# Nanobody variants against a GrpB family protein

The target is a GrpB family protein from Actinomycetes.

Target sequence: MTPFHPDYPAELTRRHVDGDDVGRSAFVRDDWPPTTPIEIVEPDPAWPARFEQLRVRLDGALGAVARRIEHVGSTSVPGLPAKPILDIDVLVQDTSAEETYVPALERIGATLVIREPWWNGHRMLITPGGGANVHVFPTDAPEPLRHVLFRDWLRTHPADRELYARAKRDLAVSTAERPVDYNLAKNEVIDDIYTRVFAVEPARHPAWPDGPLVLRAPQG

Starting nanobody (VHH), numbered sequentially along the chain: DVQLVESGGGLVQPGGSLRLSCAASYFTIRYASMGWFRQAPGKEREFIGAIKQGGDSTWYAYSEKGRFTISRDNSKNTLYLQMNSLRPEDTAVYYCAADLDVILPYIYMDYWGQGTLVTVSS

Folding the sequences together gives this model.
Amino acid sequence: MTPFHPDYPAELTRRHVDGDDVGRSAFVRDDWPPTTPIEIVEPDPAWPARFEQLRVRLDGALGAVARRIEHVGSTSVPGLPAKPILDIDVLVQDTSAEETYVPALERIGATLVIREPWWNGHRMLITPGGGANVHVFPTDAPEPLRHVLFRDWLRTHPADRELYARAKRDLAVSTAERPVDYNLAKNEVIDDIYTRVFAVEPARHPAWPDGPLVLRAPQG
Amino acid sequence: DVQLVESGGGLVQPGGSLRLSCAASYFTIRYASMGWFRQAPGKEREFIGAIKQGGDSTWYAYSEKGRFTISRDNSKNTLYLQMNSLRPEDTAVYYCAADLDVILPYIYMDYWGQGTLVTVSS
Repeated sequence: MTPFHPDYPAELTRRHVDGDDVGRSAFVRDDWPPTTPIEIVEPDPAWPARFEQLRVRLDGALGAVARRIEHVGSTSVPGLPAKPILDIDVLVQDTSAEETYVPALERIGATLVIREPWWNGHRMLITPGGGANVHVFPTDAPEPLRHVLFRDWLRTHPADRELYARAKRDLAVSTAERPVDYNLAKNEVIDDIYTRVFAVEPARHPAWPDGPLVLRAPQG
Repeated sequence: DVQLVESGGGLVQPGGSLRLSCAASYFTIRYASMGWFRQAPGKEREFIGAIKQGGDSTWYAYSEKGRFTISRDNSKNTLYLQMNSLRPEDTAVYYCAADLDVILPYIYMDYWGQGTLVTVSS
């Protein structure tokens, strides 16, 4: 039983984690993903400025094709440990029309590595040097809205931010002297935080759209 | 501390099958993205495939030709790699890996097992 506020569309609150893409491959290159460890680091105060630099390049490359560009993921929350890879959501009208955005992004050095249209219409490109993931979603996908609601929650709710930060740090540290607390380190911490996000009336979130919200039906 | 322990490696004849297991301790695999990698002698480590956090959705290397199947059993906290139609070029140390700690978990693995050797030879 979940105490989600009843005005959230099911497309938004349902975590799309059960396997409807069994046997499909999202990867479009043999030289991705990375085969070496990438470690969690303490928060870097330069991440917001690096996002802004990338946002300007993305906006210049895409123009009106980019309906929104958002810094998301752990690097978008001040004070939160993260892998030092920015996550950026770019919303376009139709991700299946790859010719409208992929060549423009490739001209600024990005490389297409993921195509998973069955999940939120998603594509992903990586920037040169691997410093950022550029996620391309259609404007009606629920997942980018989930990303922004989560980000804004952690930015404004220190208790949940610290809960998530502790879970990340505990998992990153071998702790013969400091036992990992499974309640703090469990992957379910994200689901617990979303439960609190979705318990709040939707219009109270700063990012909640002003107009009617019509979301893409989930594919699994 | 997080542990991943591979097992099930060994000697197998060409054309044979083998199932590798990866037992995870100190975290619940259901909410991790987990994957299989391998490293043949003298070669760089290569990606085989992964299972997406929270479900049974699987991603395979672009060149994967359907001989390998990734699955997991959440009740045993164990990831599996079913390998069929094995060839001598499949000889490698096979590694299990996990990405525990990202909102957008796109296979940036932070925990790795020690590996299990698979030898395909007559």

All structures and outcomes described here are computed predictions, and none has been measured.

## CDR3 and CDR2

The first variant replaces D with E at binder position 110, in CDR3, and ranks higher than the starting design. D110 forms a salt bridge with target K83, whereas E110 rests against K83 and pairs with target K186. The extra methylene probably gives the same negative charge better reach among these lysines. This variant becomes the baseline, the design on which further replacements are made and judged.

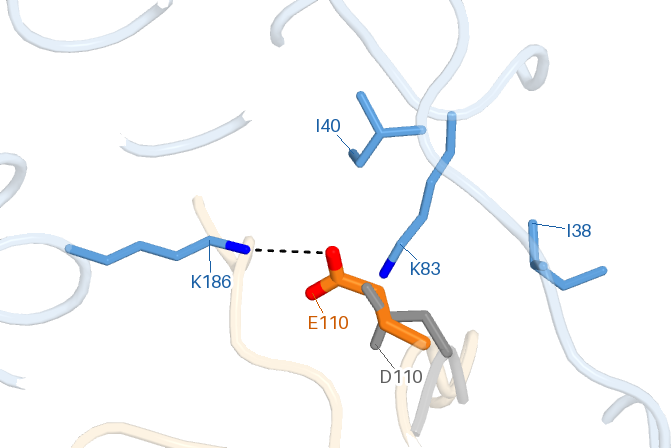
D to E at position 110 near target I38, I40, K83 and K186, with the old side chain gray, the new one orange and target residues blue. Here and below, any dashes link polar atoms that lie close in one sampled model; the text goes by what most predictions agree on, which may be fewer bonds.

The next variant combines G to L at position 54 in CDR2 with L to F at position 104 in CDR3, and the pair is predicted to be helpful. G54 has no stable partner, while L54 lies against target V17. F104 keeps the leucine's contacts with target V72, D87, H135 and H147 and adds G73.

Elsewhere, binder T28 and L100 gain contacts with target N183, and binder Y31 with target L184. Binder L100 loses its packing against target K186, and binder D101 parts from target Y164 and K168. Greater burial of nonpolar surface may explain the gain, but neither replacement can be credited alone. Both enter the baseline.

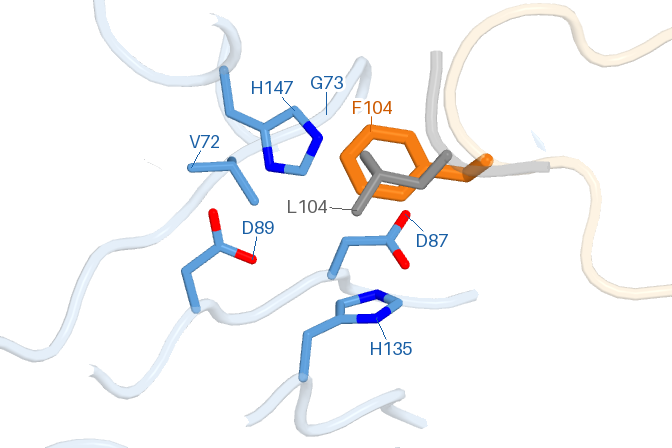
L to F at position 104, among target V72, G73, D87, D89, H135 and H147.

Changing E back to D at position 110 is predicted to weaken binding. In the current baseline, E110 both lies against target K83 and forms a salt bridge with it. Aspartate keeps the bridge but loses the packing, which suggests that length matters here as well as charge. E110 stays.

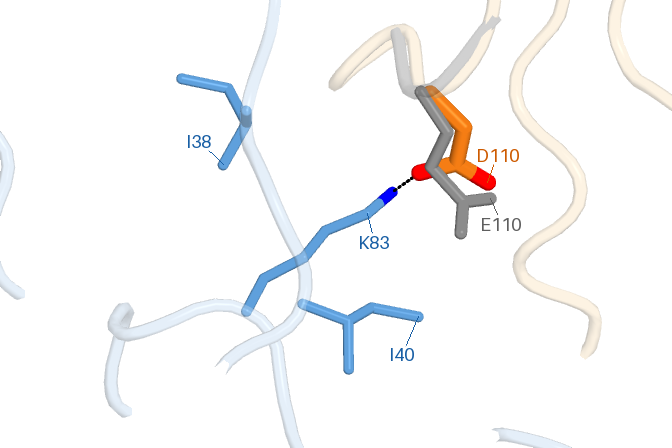
E to D at position 110, beside target I38, I40 and K83.

A variant with Y to W at position 108 in CDR3 ranks lower. Tyrosine sits among target W32, P34, I38, K83, I85 and N133, with a hydrogen bond to N133 and a backbone hydrogen bond to K83. Tryptophan preserves these and also reaches target I126 and G130, while binder Y31 picks up target N183. However, the salt bridge from binder E110 to target K83 disappears. The larger ring may disturb an already well-filled site, and Y108 is retained.

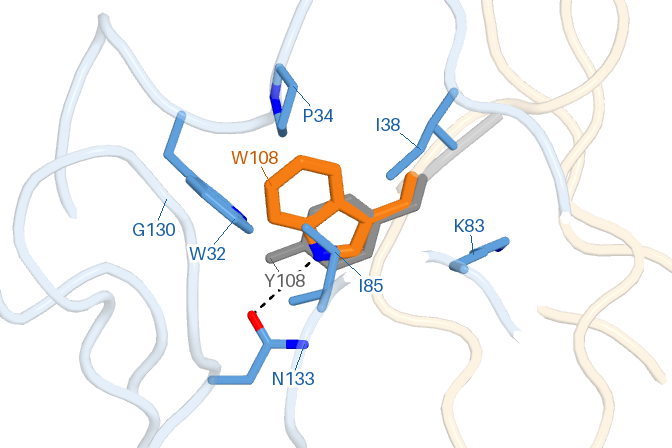
Y to W at position 108, surrounded by target W32, P34, I38, K83, I85, G130 and N133.

Together, K to S at position 52 in CDR2 and F to I at position 104 are predicted to be very harmful. K52 forms a salt bridge with target E116, whereas the short, neutral serine finds no lasting contact. I104 touches the same target residues as F104, though without an aromatic face. Binder I107 gains target F27, but in CDR1, binder F27 and T28 lose contacts with target N183, and binder Y31 loses target L184. The missing charge pair is a plausible cause, although its effect cannot be separated from that of the missing ring. Neither replacement is kept.

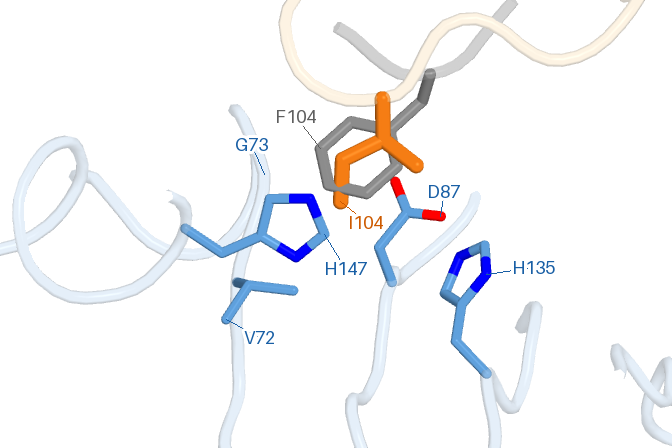
F to I at position 104, with target V72, G73, D87, H135 and H147.

Replacing T with D at position 58 in CDR2 is predicted to be harmful. Threonine only grazes target G23 and R24, and aspartate is similarly marginal beside target D21 and R24. Binder Y106 gains a hydrogen bond to target E116, while binder Y31, S57 and Y62 lose packing against target L184, D18 and V28, respectively. An added negative charge may be unwelcome near the acidic target residues D18 and D21, though such faint contacts leave the cause uncertain. The baseline keeps T58.

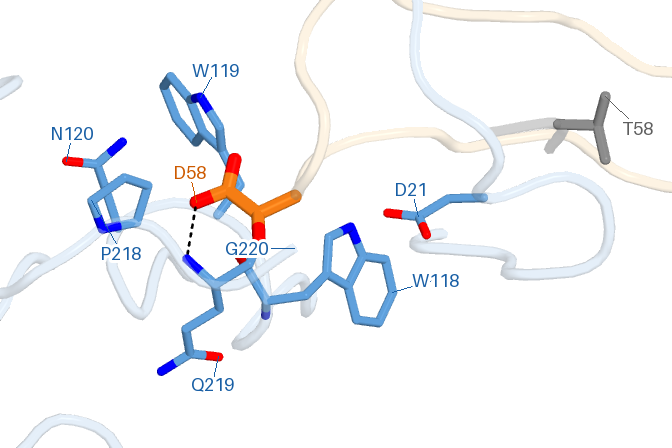
T to D at position 58, with the old binder overlaid on the new pose and target residues including D21, W118, W119 and N120.

With E to Y at position 110, the design ranks lower. Tyrosine lies against target I38 and E39, giving up the glutamate's packing and salt bridge with target K83. Binder S57 and L100 also lose contact with target D18 and N183, respectively. Taken with the aspartate variants, this suggests that the position prefers negative charge and reach together, so E110 remains.

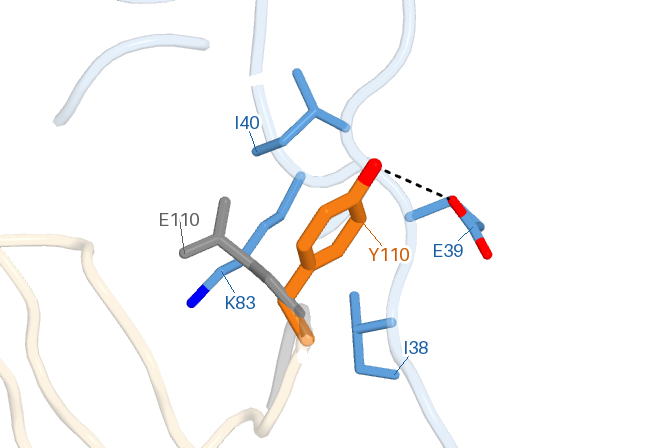
E to Y at position 110, near target I38, E39, I40 and K83.

The replacement of I with F at position 107 in CDR3 is predicted to strengthen binding. In the baseline, isoleucine contacts only target P33, while phenylalanine spans target F27 and P33. Aromatic rings pack well against both proline and other aromatic rings, which may account for the improvement. Binder Y26 also gains contact with target T175, and binder Y106 a hydrogen bond to target E116. F107 is carried into the baseline.

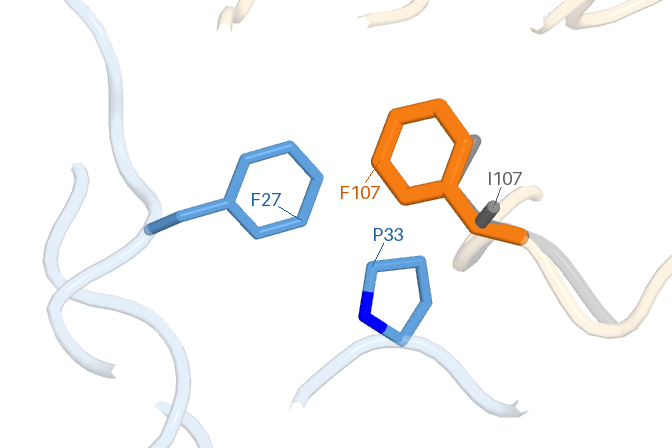
I to F at position 107, next to target F27 and P33.

## CDR1 and CDR3

Exchanging Y for H at position 26 in CDR1 leaves the ranking about the same. Tyrosine rests on target T175, and histidine instead meets P179 in the same target loop. One modest contact appears to substitute for another, and the baseline keeps Y26.

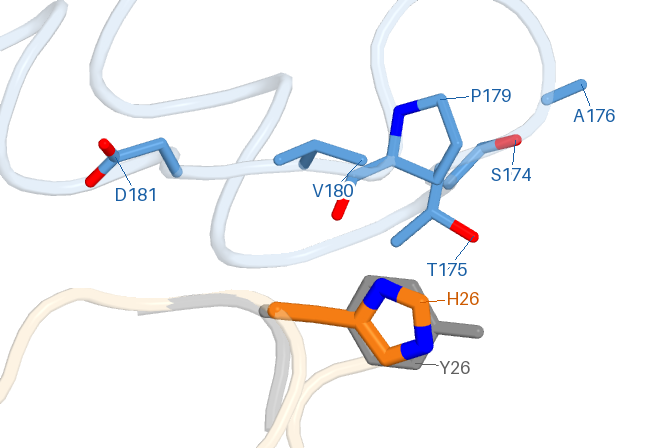
Y to H at position 26, alongside target S174, T175, A176, P179, V180 and D181.

At position 109 in CDR3, M to F is predicted to be harmless, with no clear benefit. Both residues form a hydrogen bond from their own backbone to that of target I38. This interaction does not involve the side chain, which probably explains the tolerance. M109 stays.

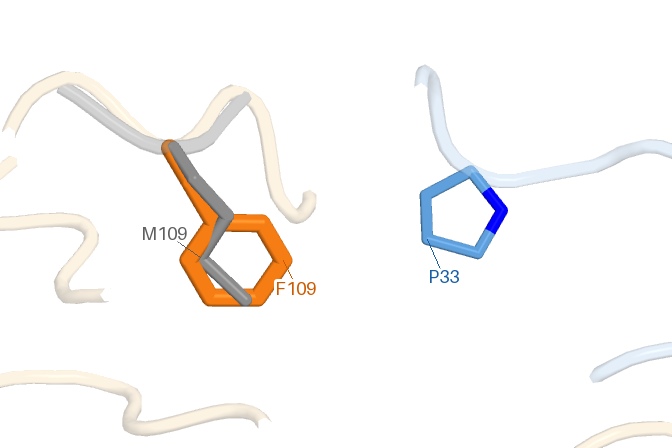
M to F at position 109, shown with target P33.

A variant carrying F to V at position 104 ranks lower. Valine still touches target D87 and H135 but no longer reaches V72, G73 or H147, and binder Y26 loses target T175. Because this replacement is made alone, it supports the inference that a large side chain fills this site better than a small, branched one. F104 is retained.

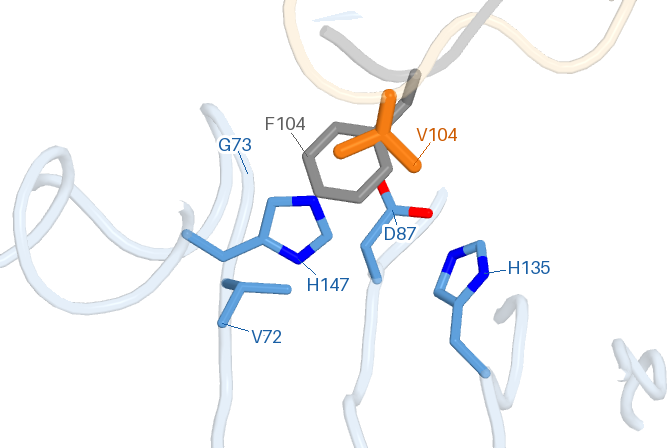
F to V at position 104, among target V72, G73, D87, H135 and H147.

## CDR1 and CDR2

Replacing Y with F at both positions 26 and 31 in CDR1 has little effect on predicted binding. F26 lacks the tyrosine's contact with target T175 and finds no consistent alternative. Y31 lies against target N183 and L184, with a backbone hydrogen bond to N183, whereas F31 lies against L184 and N187. Neither hydroxyl seems essential, although opposing effects could be hidden in the pair. The baseline is unchanged.

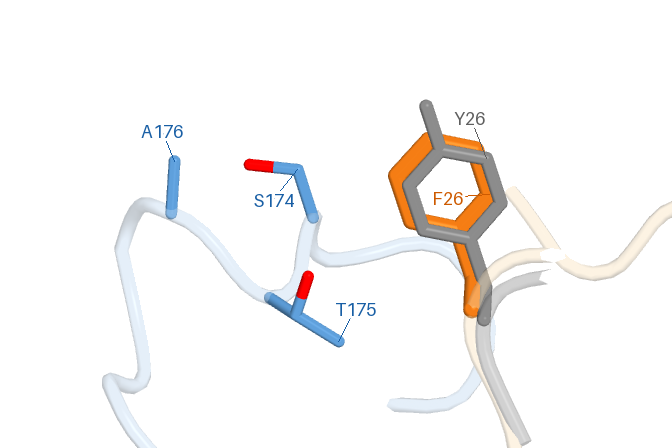
Y to F at position 26, near target S174, T175 and A176.

The variant with S to G at position 57 in CDR2 ranks about level with the baseline. Serine forms a hydrogen bond to target D21, and glycine makes no persistent contact. The bond may contribute little net energy, as is common when water can take the place of a polar partner. S57 remains.

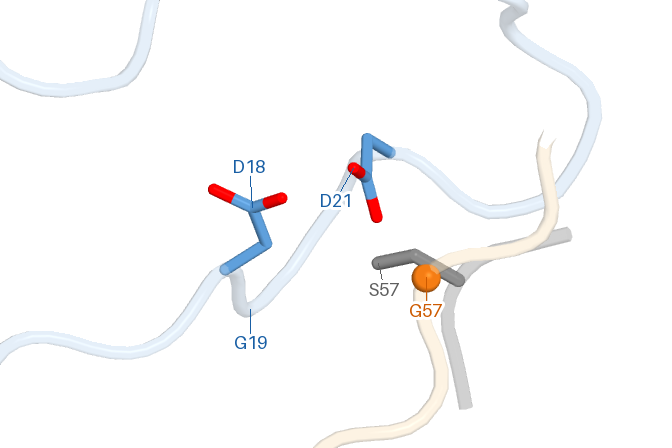
S to G at position 57, beside target D18, G19 and D21.

Made alone, Y to F at position 26 is predicted to be harmless. The contact moves from target T175 to P179, as it does with histidine. This suggests that the replacement at position 31 in the earlier pair is also close to neutral. With no gain, F26 is not adopted.

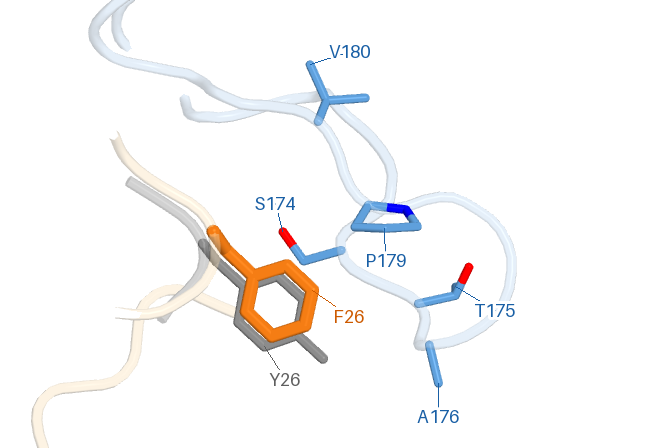
Y to F at position 26, with target S174, T175, A176, P179 and V180.

Changing Y to V at position 26 makes no clear difference to the ranking. Valine gives up the packing against target T175 and merely brushes target S174. Even the ring therefore appears dispensable here, and the baseline stands.

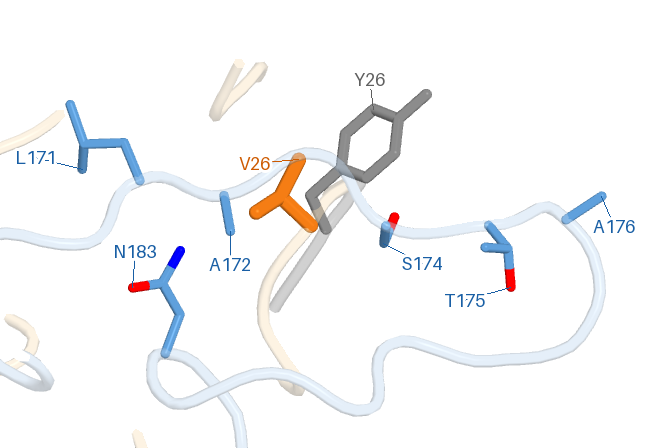
Y to V at position 26, near target L171, A172, S174, T175, A176 and N183.

## The whole interface

The best design carries G to L at position 54, L to F at position 104, I to F at position 107 and D to E at position 110. It ranks far higher than the starting design, and its interface is predicted with confidence.

Final sequence: DVQLVESGGGLVQPGGSLRLSCAASYFTIRYASMGWFRQAPGKEREFIGAIKQLGDSTWYAYSEKGRFTISRDNSKNTLYLQMNSLRPEDTAVYYCAADLDVIFPYFYMEYWGQGTLVTVSS

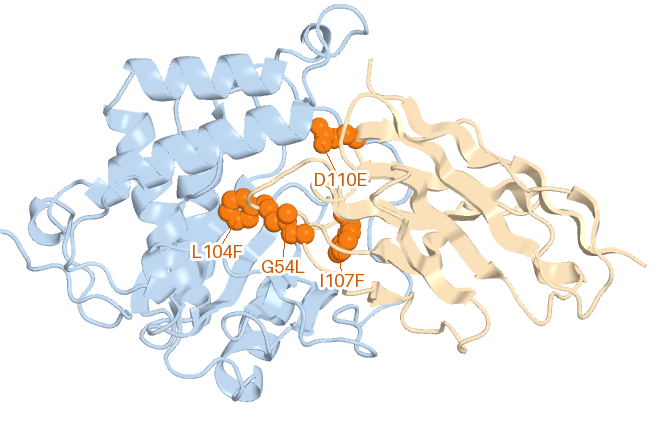
The final complex, with the target pale blue, the binder pale orange and the side chains that differ from the start as orange spheres.

The predictions favor a binder whose CDR3 presents well-fitted aromatic side chains: F104 in the site lined by target V72, G73, D87, H135 and H147, F107 against target F27 and P33, and Y108 among target W32, P34, I38, K83, I85 and N133. They also favor glutamate at binder position 110, where it offers both charge and packing to target K83. In CDR2, they support K52 opposite target E116 and L54 against target V17, although each is tested only alongside another replacement. Binder W59 and Y106 and framework residues such as F47, Y62 and W112 extend the modelled interface, but their preferences are untested.

Binder positions 26, 31, 57 and 109 tolerate the replacements tried, without a predicted gain. The predictions disfavor shrinking position 104 to valine, especially disfavor losing K52 and the ring at 104 together, and argue against tryptophan at 108, aspartate at 58, and a shorter acid or a tyrosine at 110.